Interviewer: This site on a Pseudomonas GNAT family N-acetyltransferase mixes greasy leucines with arginines and acidic groups. How does a nanobody satisfy both kinds of chemistry at once?

The target is: MPTFELHAAQRDDWPCLDNLLQFYLHDLSQWLPLPLGAHGLFAMQSMEPYWRAAGTLPWLIRVDGQLVGFVTQDQQRRVAGAQYNLGYLFICRGWRRQGLGRAVVKQLLERYSGPWQVLHLEANRPARLFWSQVLEQLSGQPCLGQPCEADGYPATLYLCPGLPSSSTT

The starting nanobody is: EVQLVESGGGVVQPGGSLRLSCAASGFTFSLYLMSWVRQAPGKGPEWVSSISGFEDNTLYADSVKGRFTISRDNSKNTLYLQMNSLRPEDTALYYCAKEDLLTGELTYSSQGTLVTVSS

Co-folded model of the target and the binder:
Amino acid sequence: MPTFELHAAQRDDWPCLDNLLQFYLHDLSQWLPLPLGAHGLFAMQSMEPYWRAAGTLPWLIRVDGQLVGFVTQDQQRRVAGAQYNLGYLFICRGWRRQGLGRAVVKQLLERYSGPWQVLHLEANRPARLFWSQVLEQLSGQPCLGQPCEADGYPATLYLCPGLPSSSTT
Amino acid sequence: EVQLVESGGGVVQPGGSLRLSCAASGFTFSLYLMSWVRQAPGKGPEWVSSISGFEDNTLYADSVKGRFTISRDNSKNTLYLQMNSLRPEDTALYYCAKEDLLTGELTYSSQGTLVTVSS
């Protein structure tokens, strides 16, 4: 598994996050009808309100200084009982299947204890396999998904208890 | 099916107050960031305010800070906008909007509620 770093995105990084989000939307288009706009980008509202909101922490993922993806946590998009929502997770395809996604999630859950919400489309079978396994491994107990709808599409929502604190006693 | 229905608009004098409501159905309300957007006659849409699912994040356009308060009641699936110290430039058709979780796309209410501030 490659050594990685999570870098808190700064305001000057927001255009970079917007670009990475386009690649995330391209992956998502496997399961959703996402039309391109007139300039060849997926249509979306400005993400600046989301990037700057209190409790939103966008992280750039780097391997040996190379940008390979991003992950976000937020407190804006959650159900009762969730402390944090895992908003987006994207890793460039050349870096996938090396345990990087699991390691990134582990570091966040170790650093930020509290119930975590994760949501994925039901049709996204790779995400279903990834999240069900990773959340069980990290929490030490089964984390059963609950059916829900996201944006009119069938989805699964996980509410994972945080990892135990690493503090003594 | 997503449905967003606003109410509470009307005619008020400058300095007056109004409270707008938006009844939501067809989605898990608390998962979604909700917004108010307004459109004055002959102008493009203007974002007014947003609120997170559990009210721990509220954001306001500079033009309304200190005068407008966004809130929500998740047990009633209802979004609110309390508008105080109204000015003629607040005259607009007000829409509520739901931000999609996956793409960030806004789904607007279809009709809006008209607020007119005039002497």
């Amino acid at each position: 598994m490659p050594t990685f770093e999570l870098h808190a995105a700064q305001r000057d990084d927001w255009p970079c996050l917007d670009n990475l989000l386009q690649f995330y939307l391209h992956d998502l288009s496997q399961w959703l009808p996402l039309p391109l706009g007139a300039h060849g980008l997926f249509a979306m509202q400005s993400m600046e309100p989301y990037w700057r909101a209190a409790g939103t922490l966008p992280w750039l993922i780097r391997v040996d200084g190379q940008l390979v993806g991003f992950v976000t946590q937020d407190q804006q998009r959650r159900v009762a009982g969730a402390q944090y929502n895992l908003g987006y997770l994207f890793i460039c395809r050349g870096w996938r299947r090396q345990g990087l996604g699991r390691a990134v999630v582990k570091q966040l859950l170790e650093r930020y204890s509290g119930p975590w919400q994760v949501l994925h489309l039901e049709a996204n079978r790779p995400a279903r396999l990834f999240w069900s396994q990773v959340l069980e491994q990290l929490s030490g107990q089964p984390c059963l998904g609950q059916p829900c709808e996201a944006d009119g599409y069938p989805a699964t929502l996980y509410l994972c208890p945080g990892l135990p604190s690493s503090s003594t006693t | 099916e997503v449905q967003l229905v606003e109410s509470g608009g009307g005619v008020v004098q400058p300095g007056g107050s109004l409270r707008l409501s938006c009844a939501a159905s067809g989605f898990t309300f608390s998962l979604y960031l909700m917004s108010w957007v307004r459109q004055a006659p002959g102008k493009g849409p203007e974002w007014v305010s947003s609120i997170s699912g559990f009210e721990d994040n509220t954001l306001y356009a500079d033009s309304v800070k200190g005068r407008f308060t966004i809130s929500r009641d998740n047990s009633k699936n209802t979004l609110y906008l309390q508008m105080n110290s109204l000015r003629p430039e607040d005259t607009a058709l007000y829409y509520c909007a739901k931000e999609d979780l996956l793409t960030g796309e806004l789904t607007y209410s279809s009709q809006g509620t008209l607020v007119t501030v005039s002497s």

Designer: We can compare variants, though every structure and outcome here is computed rather than measured. Numbering runs sequentially along each chain, not by an antibody scheme. Each step mutates the binder, and a variant replaces the current lead only if it ranks higher.

Interviewer: Take T103I with L106T. Thr103 rests against target Leu25, and Leu106 against target Gln45.

Designer: Predicted affinity falls, and no reliable binding pose emerges. Either mutation could be responsible.

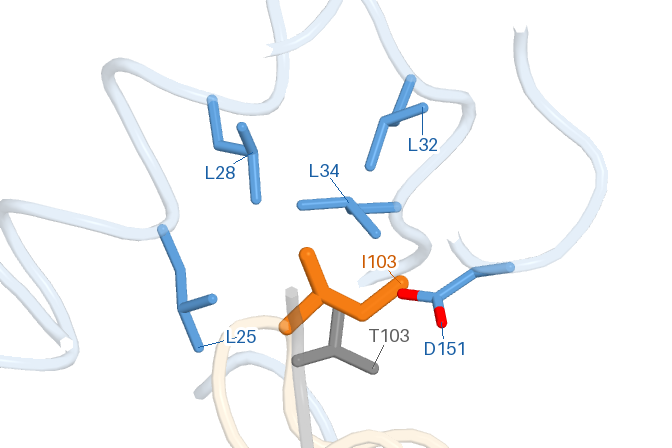
T103I, overlaid on the earlier pose near target Leu25 and Leu34, with the old side chain gray, the new one orange and target residues blue. Dashes in these pictures mark polar contacts in a single prediction; a bond that most other predictions lack is treated as absent in the text.

Interviewer: What about L102K? Leu102 sits among target Leu32, Leu121, Ala150 and Asp151, and its backbone hydrogen-bonds to that aspartate.

Designer: It ranks lower, with its placement uncertain. These largely nonpolar surroundings probably compensate poorly for stripping water from a charge.

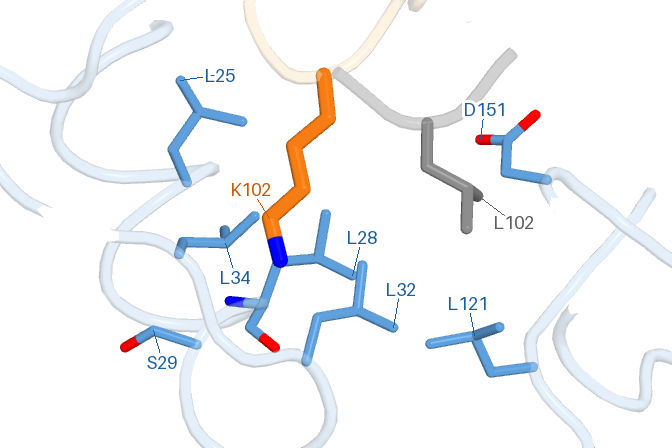
L102K on the earlier pose, near target Leu32, Leu121 and Asp151.

Interviewer: And L59M with L106E? Leu59 touches target Pro49, while Leu106 meets target Gln45.

Designer: The modelled interaction gets weaker. Without a dependable structure, I cannot separate the flexible methionine's effect from that of the added charge.

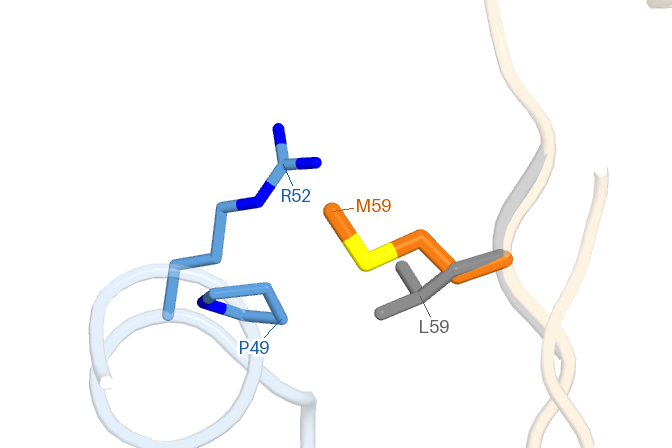
L59M on the earlier pose, beside target Pro49 and Arg52.

Interviewer: L102D puts an acid where leucine meets the target's leucines and Asp151. What happens?

Designer: Predicted affinity decreases, and the pose is unresolved. Repulsion from Asp151 may contribute, but both charges fare poorly here, suggesting a need for hydrophobic packing.

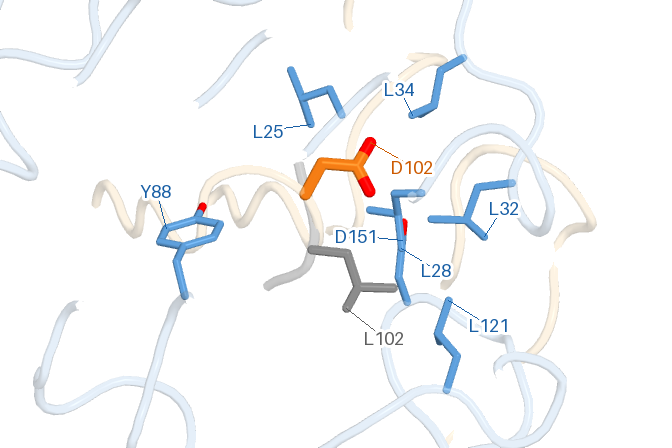
L102D among target Leu32, Leu121 and Asp151.

Interviewer: F54Y adds a hydroxyl to a ring lying across target Arg78, Val79 and Ala80.

Designer: The ranking is essentially unchanged, so phenylalanine stays. Tyrosine keeps only the Ala80 contact, which suggests some latitude in how this ring sits.

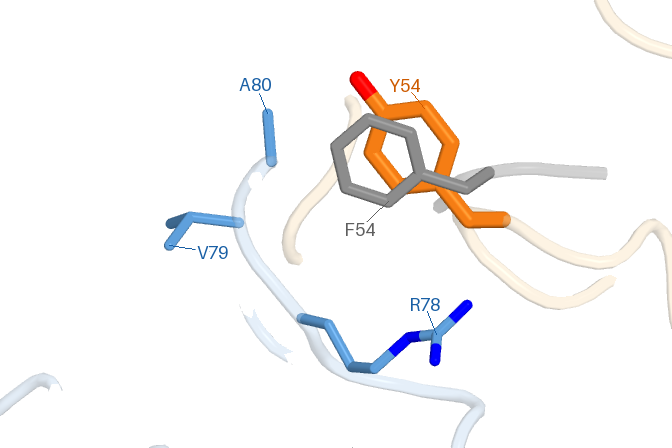
F54Y beside target Arg78, Val79 and Ala80.

Interviewer: How about Y32R with T103W? Tyr32 hydrogen-bonds to the side chain and backbone of target Asp151, and Thr103 contacts target Leu25.

Designer: The pair ranks lower and cannot be placed with confidence. Lost tyrosine bonds or crowding by tryptophan are both plausible causes.

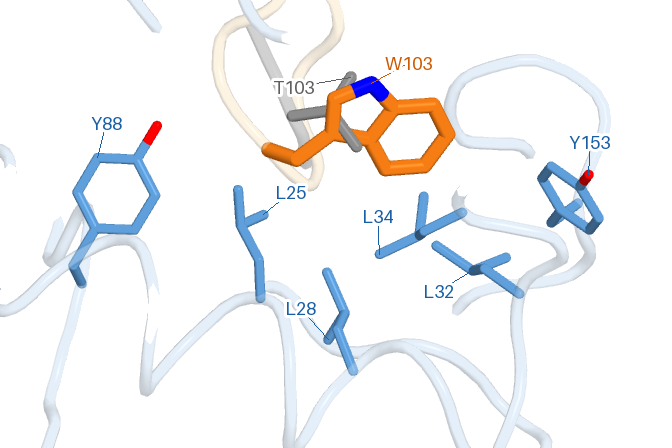
T103W near target Leu25, Leu34 and Tyr88.

Interviewer: Gly53 shares a backbone-to-backbone hydrogen bond with target Gln76. What does G53E do?

Designer: It weakens the modelled interaction, leaving no trustworthy pose. Such a close approach between backbones may leave little room for a side chain.

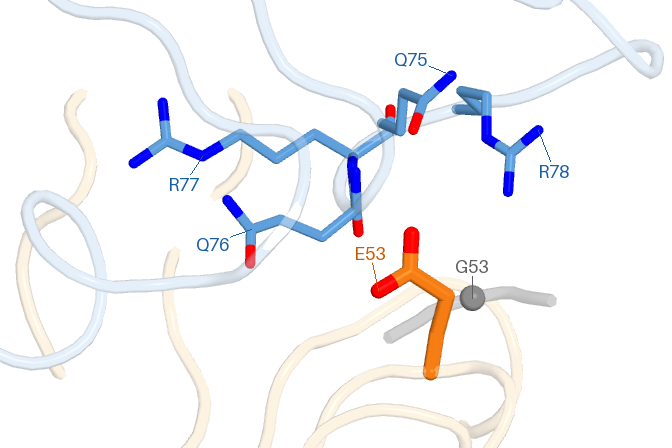
G53E beside target Gln76 and Arg77.

Interviewer: Consider N57Q with L101E. Asn57 touches target Ala53 and Ala54, bonding to the latter's backbone. Leu101 leans on target Arg77, and its backbone bonds to target Asp151.

Designer: Predicted affinity falls, and the geometry is uncertain. Glutamine might overreach, or glutamate might be repelled by Asp151 despite the nearby arginine.

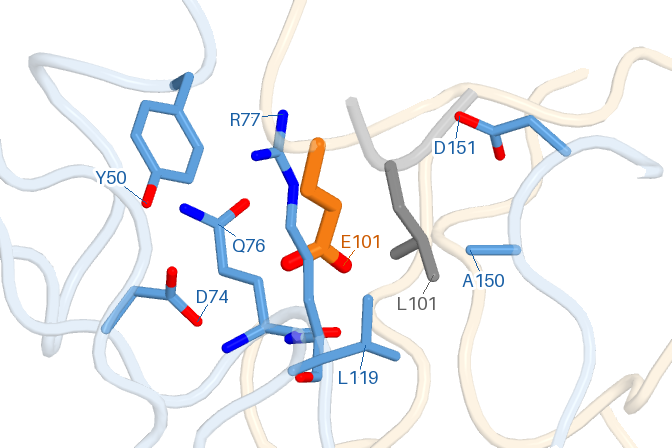
L101E on the earlier pose, near target Arg77 and Asp151.

Interviewer: S30W enlarges a residue that only grazes target Arg78 and Val79.

Designer: That variant ranks lower, with no clear pose. Tryptophan may be too bulky, but serine's faint contacts don't explain the result.

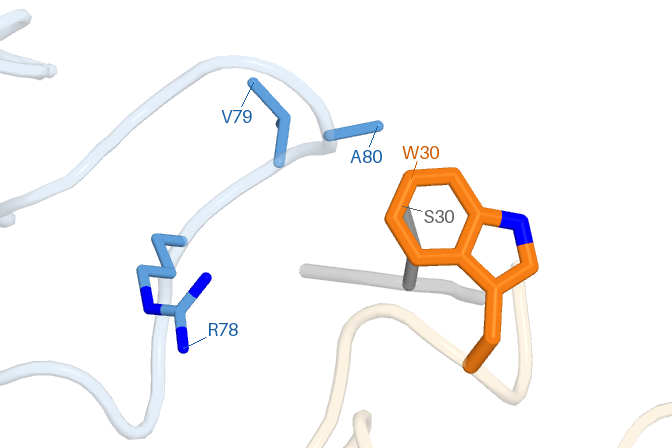
S30W near target Arg78, Val79 and Ala80.

Interviewer: What about L106S alone, at the contact with target Gln45?

Designer: Predicted affinity decreases. No firm pose shows why, but this step isolates Leu106 and suggests that its larger nonpolar surface is useful.

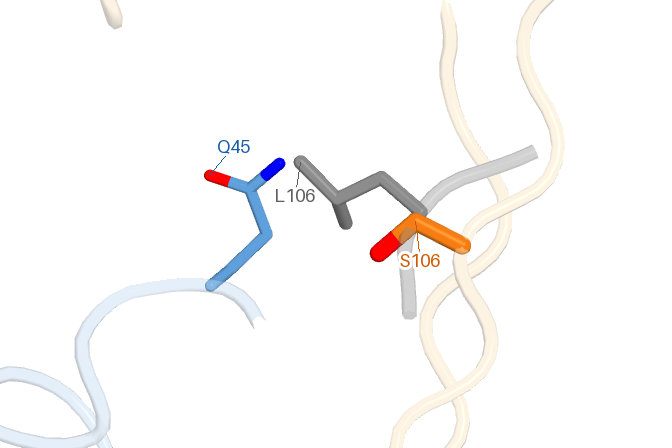
L106S on the earlier pose, beside target Gln45.

Interviewer: Leu31 lies against target Arg78 and Val79. How does L31E fare?

Designer: The modelled interaction gets weaker and the placement becomes doubtful. Covering the valine may matter more than offering the arginine an opposite charge.

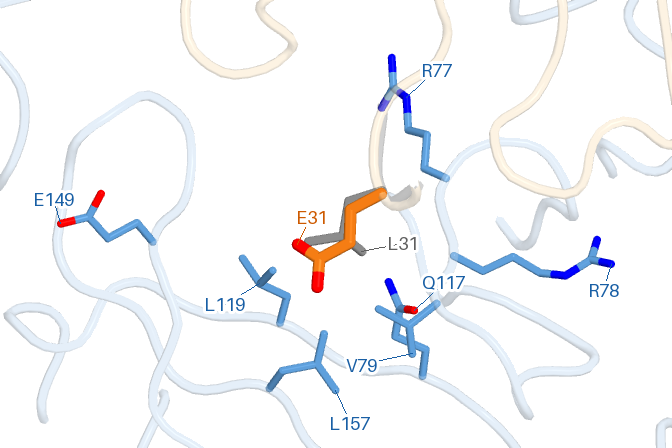
L31E on the earlier pose, near target Arg78, Val79 and Glu149.

Interviewer: Take L59D with E105A. Leu59 contacts target Pro49, and Glu105 has no consistent partner.

Designer: Predicted affinity rises, so both enter the current lead. Asp59 forms a salt bridge with target Arg52, although Asn57 loses its bond to target Ala54 and Leu106 leaves target Gln45. The new charge pair may help, but so might removing Glu105.

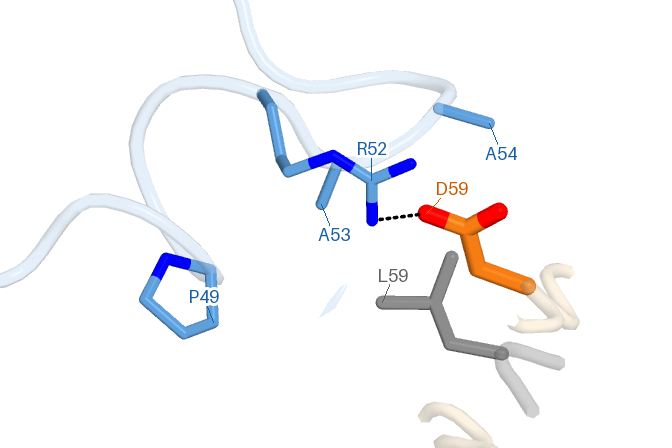
L59D near target Pro49 and Arg52.

Interviewer: L33A shortens a side chain touching target Gln76. What follows?

Designer: It ranks far higher and is carried forward. Ala33 still touches Gln76, while Leu106 regains its packing with target Gln45 and bonds to it through the backbone. The smaller residue probably lets the surfaces settle together.

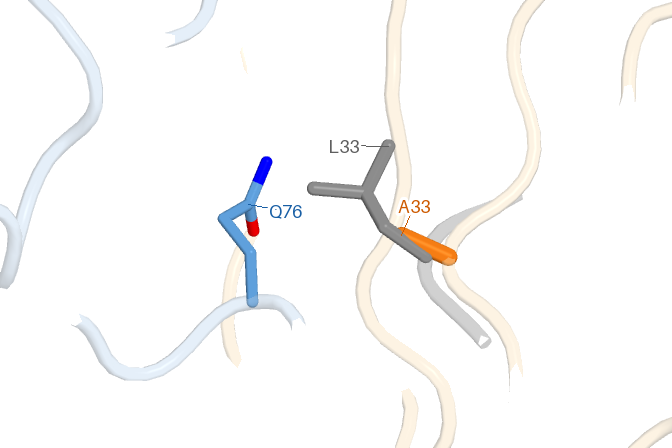
L33A beside target Gln76.

Interviewer: In the current lead, Lys98 makes a salt bridge with target Asp151. And with K98S?

Designer: Predicted affinity falls sharply, and no convincing pose remains. Short, neutral serine cannot replace that charge pair, which likely anchors the binder's loop.

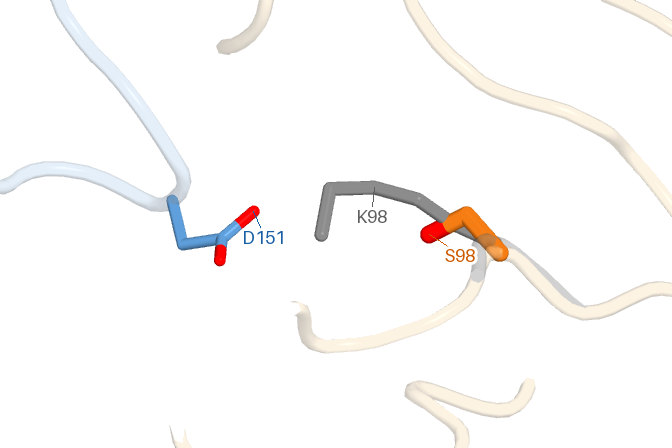
K98S on the earlier pose, near target Asp151.

Interviewer: Asp100 presses against the same target aspartate, acid beside acid. What about D100S?

Designer: The modelled interaction gets stronger, and the mutation is kept. Ser100 hydrogen-bonds to Asp151 and Leu101 gains contact with target Val79, though Tyr32 loses its bond to the Asp151 side chain. Exchanging repulsion for a hydrogen bond is the likely benefit.

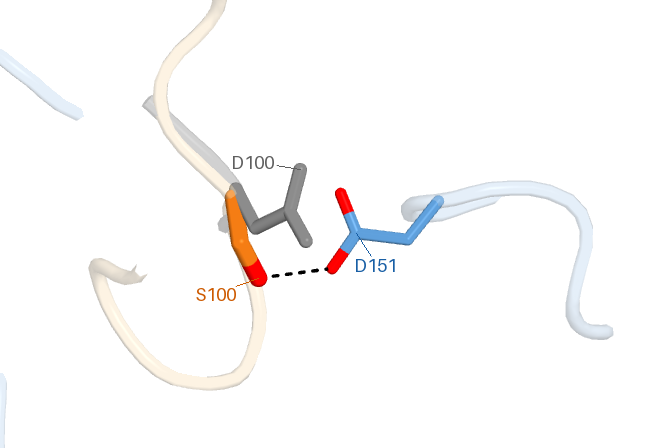
D100S beside target Asp151.

Interviewer: How about D56Q with A105T? Asp56 pairs with target Arg78, and Ala105 rests on target Met44.

Designer: Together they rank lower. Gln56 has no stable contact, Thr105 merely brushes target Ala43 and Met47, and Asn57 loses a hydrogen bond to target Gln75. Binder Glu55 takes over the Arg78 salt bridge, apparently without making up the losses. Neither mutation can be singled out.

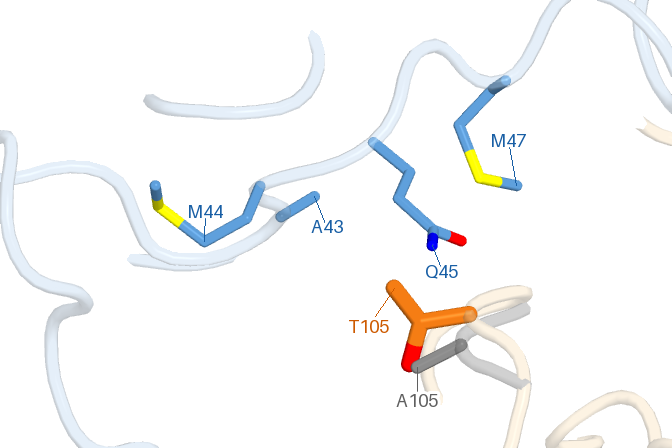
A105T near target Ala43, Met44 and Met47.

Interviewer: L102I moves a side-chain branch. Leu102 now contacts target Leu32, Leu121, Ala150, Asp151 and Tyr153.

Designer: Predicted affinity decreases steeply, and the pose shifts. Ile102 touches target Leu28 and Asp151, with its backbone bonding to target Tyr88 and Asp151. Binder Thr28 and Tyr32 gain bonds to target Glu149, and Leu31 meets target Arg78. However, binder Trp47, Asn57 and Leu101 lose target Pro49, Gln75 and Val79, respectively. This position seems to need leucine's shape as well as its greasiness.

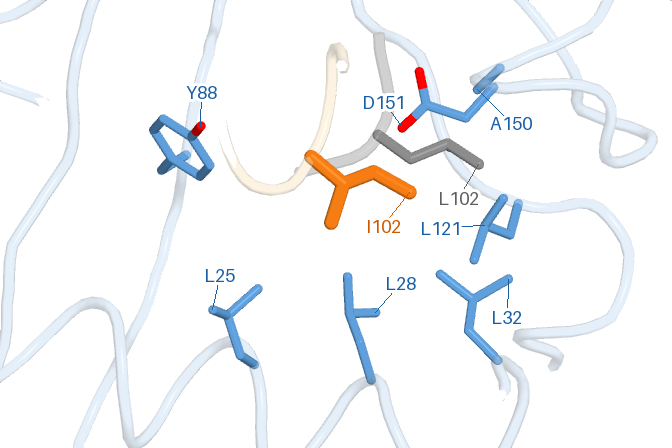
L102I among target Leu28, Tyr88 and Asp151.

Interviewer: Which design ranks highest overall?

Designer: The one carrying L33A, L59D, D100S and E105A, which ranks far above the start and has a confidently predicted interface.

Its sequence is: EVQLVESGGGVVQPGGSLRLSCAASGFTFSLYAMSWVRQAPGKGPEWVSSISGFEDNTDYADSVKGRFTISRDNSKNTLYLQMNSLRPEDTALYYCAKESLLTGALTYSSQGTLVTVSS

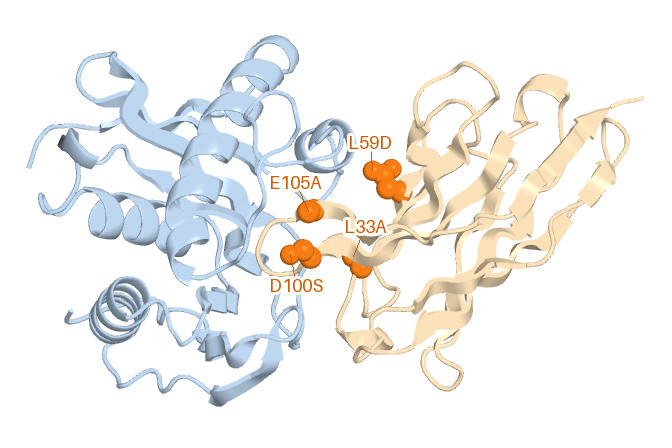
The final complex, with the target pale blue, the binder pale orange and side chains that differ from the start as orange spheres.

Interviewer: So what does this target want from a binder?

Designer: The predictions favor leucine at binder position 102, against target Leu32 and Leu121, supported by nonpolar packing from binder Leu31, Leu101 and Leu106 and an aromatic ring at 54. Near target Gln76, they favor small residues, Ala33 and Gly53. Target Asp151 is best met by positive Lys98, neutral Ser100 and the backbone of binder residues 101 and 102.

Acids face the target's arginines: Glu99 pairs with Arg77, and Asp56 with Arg78. In the final model, target Arg52 pairs with binder Asp62 rather than Asp59, so that partnership seems less fixed.

The predictions argue against charge or isoleucine at 102, an acid at 31, 53 or 100, tryptophan at 30, and serine at 98 or 106. A nearby arginine alone is not enough reason to trade a well-packed leucine for an acid.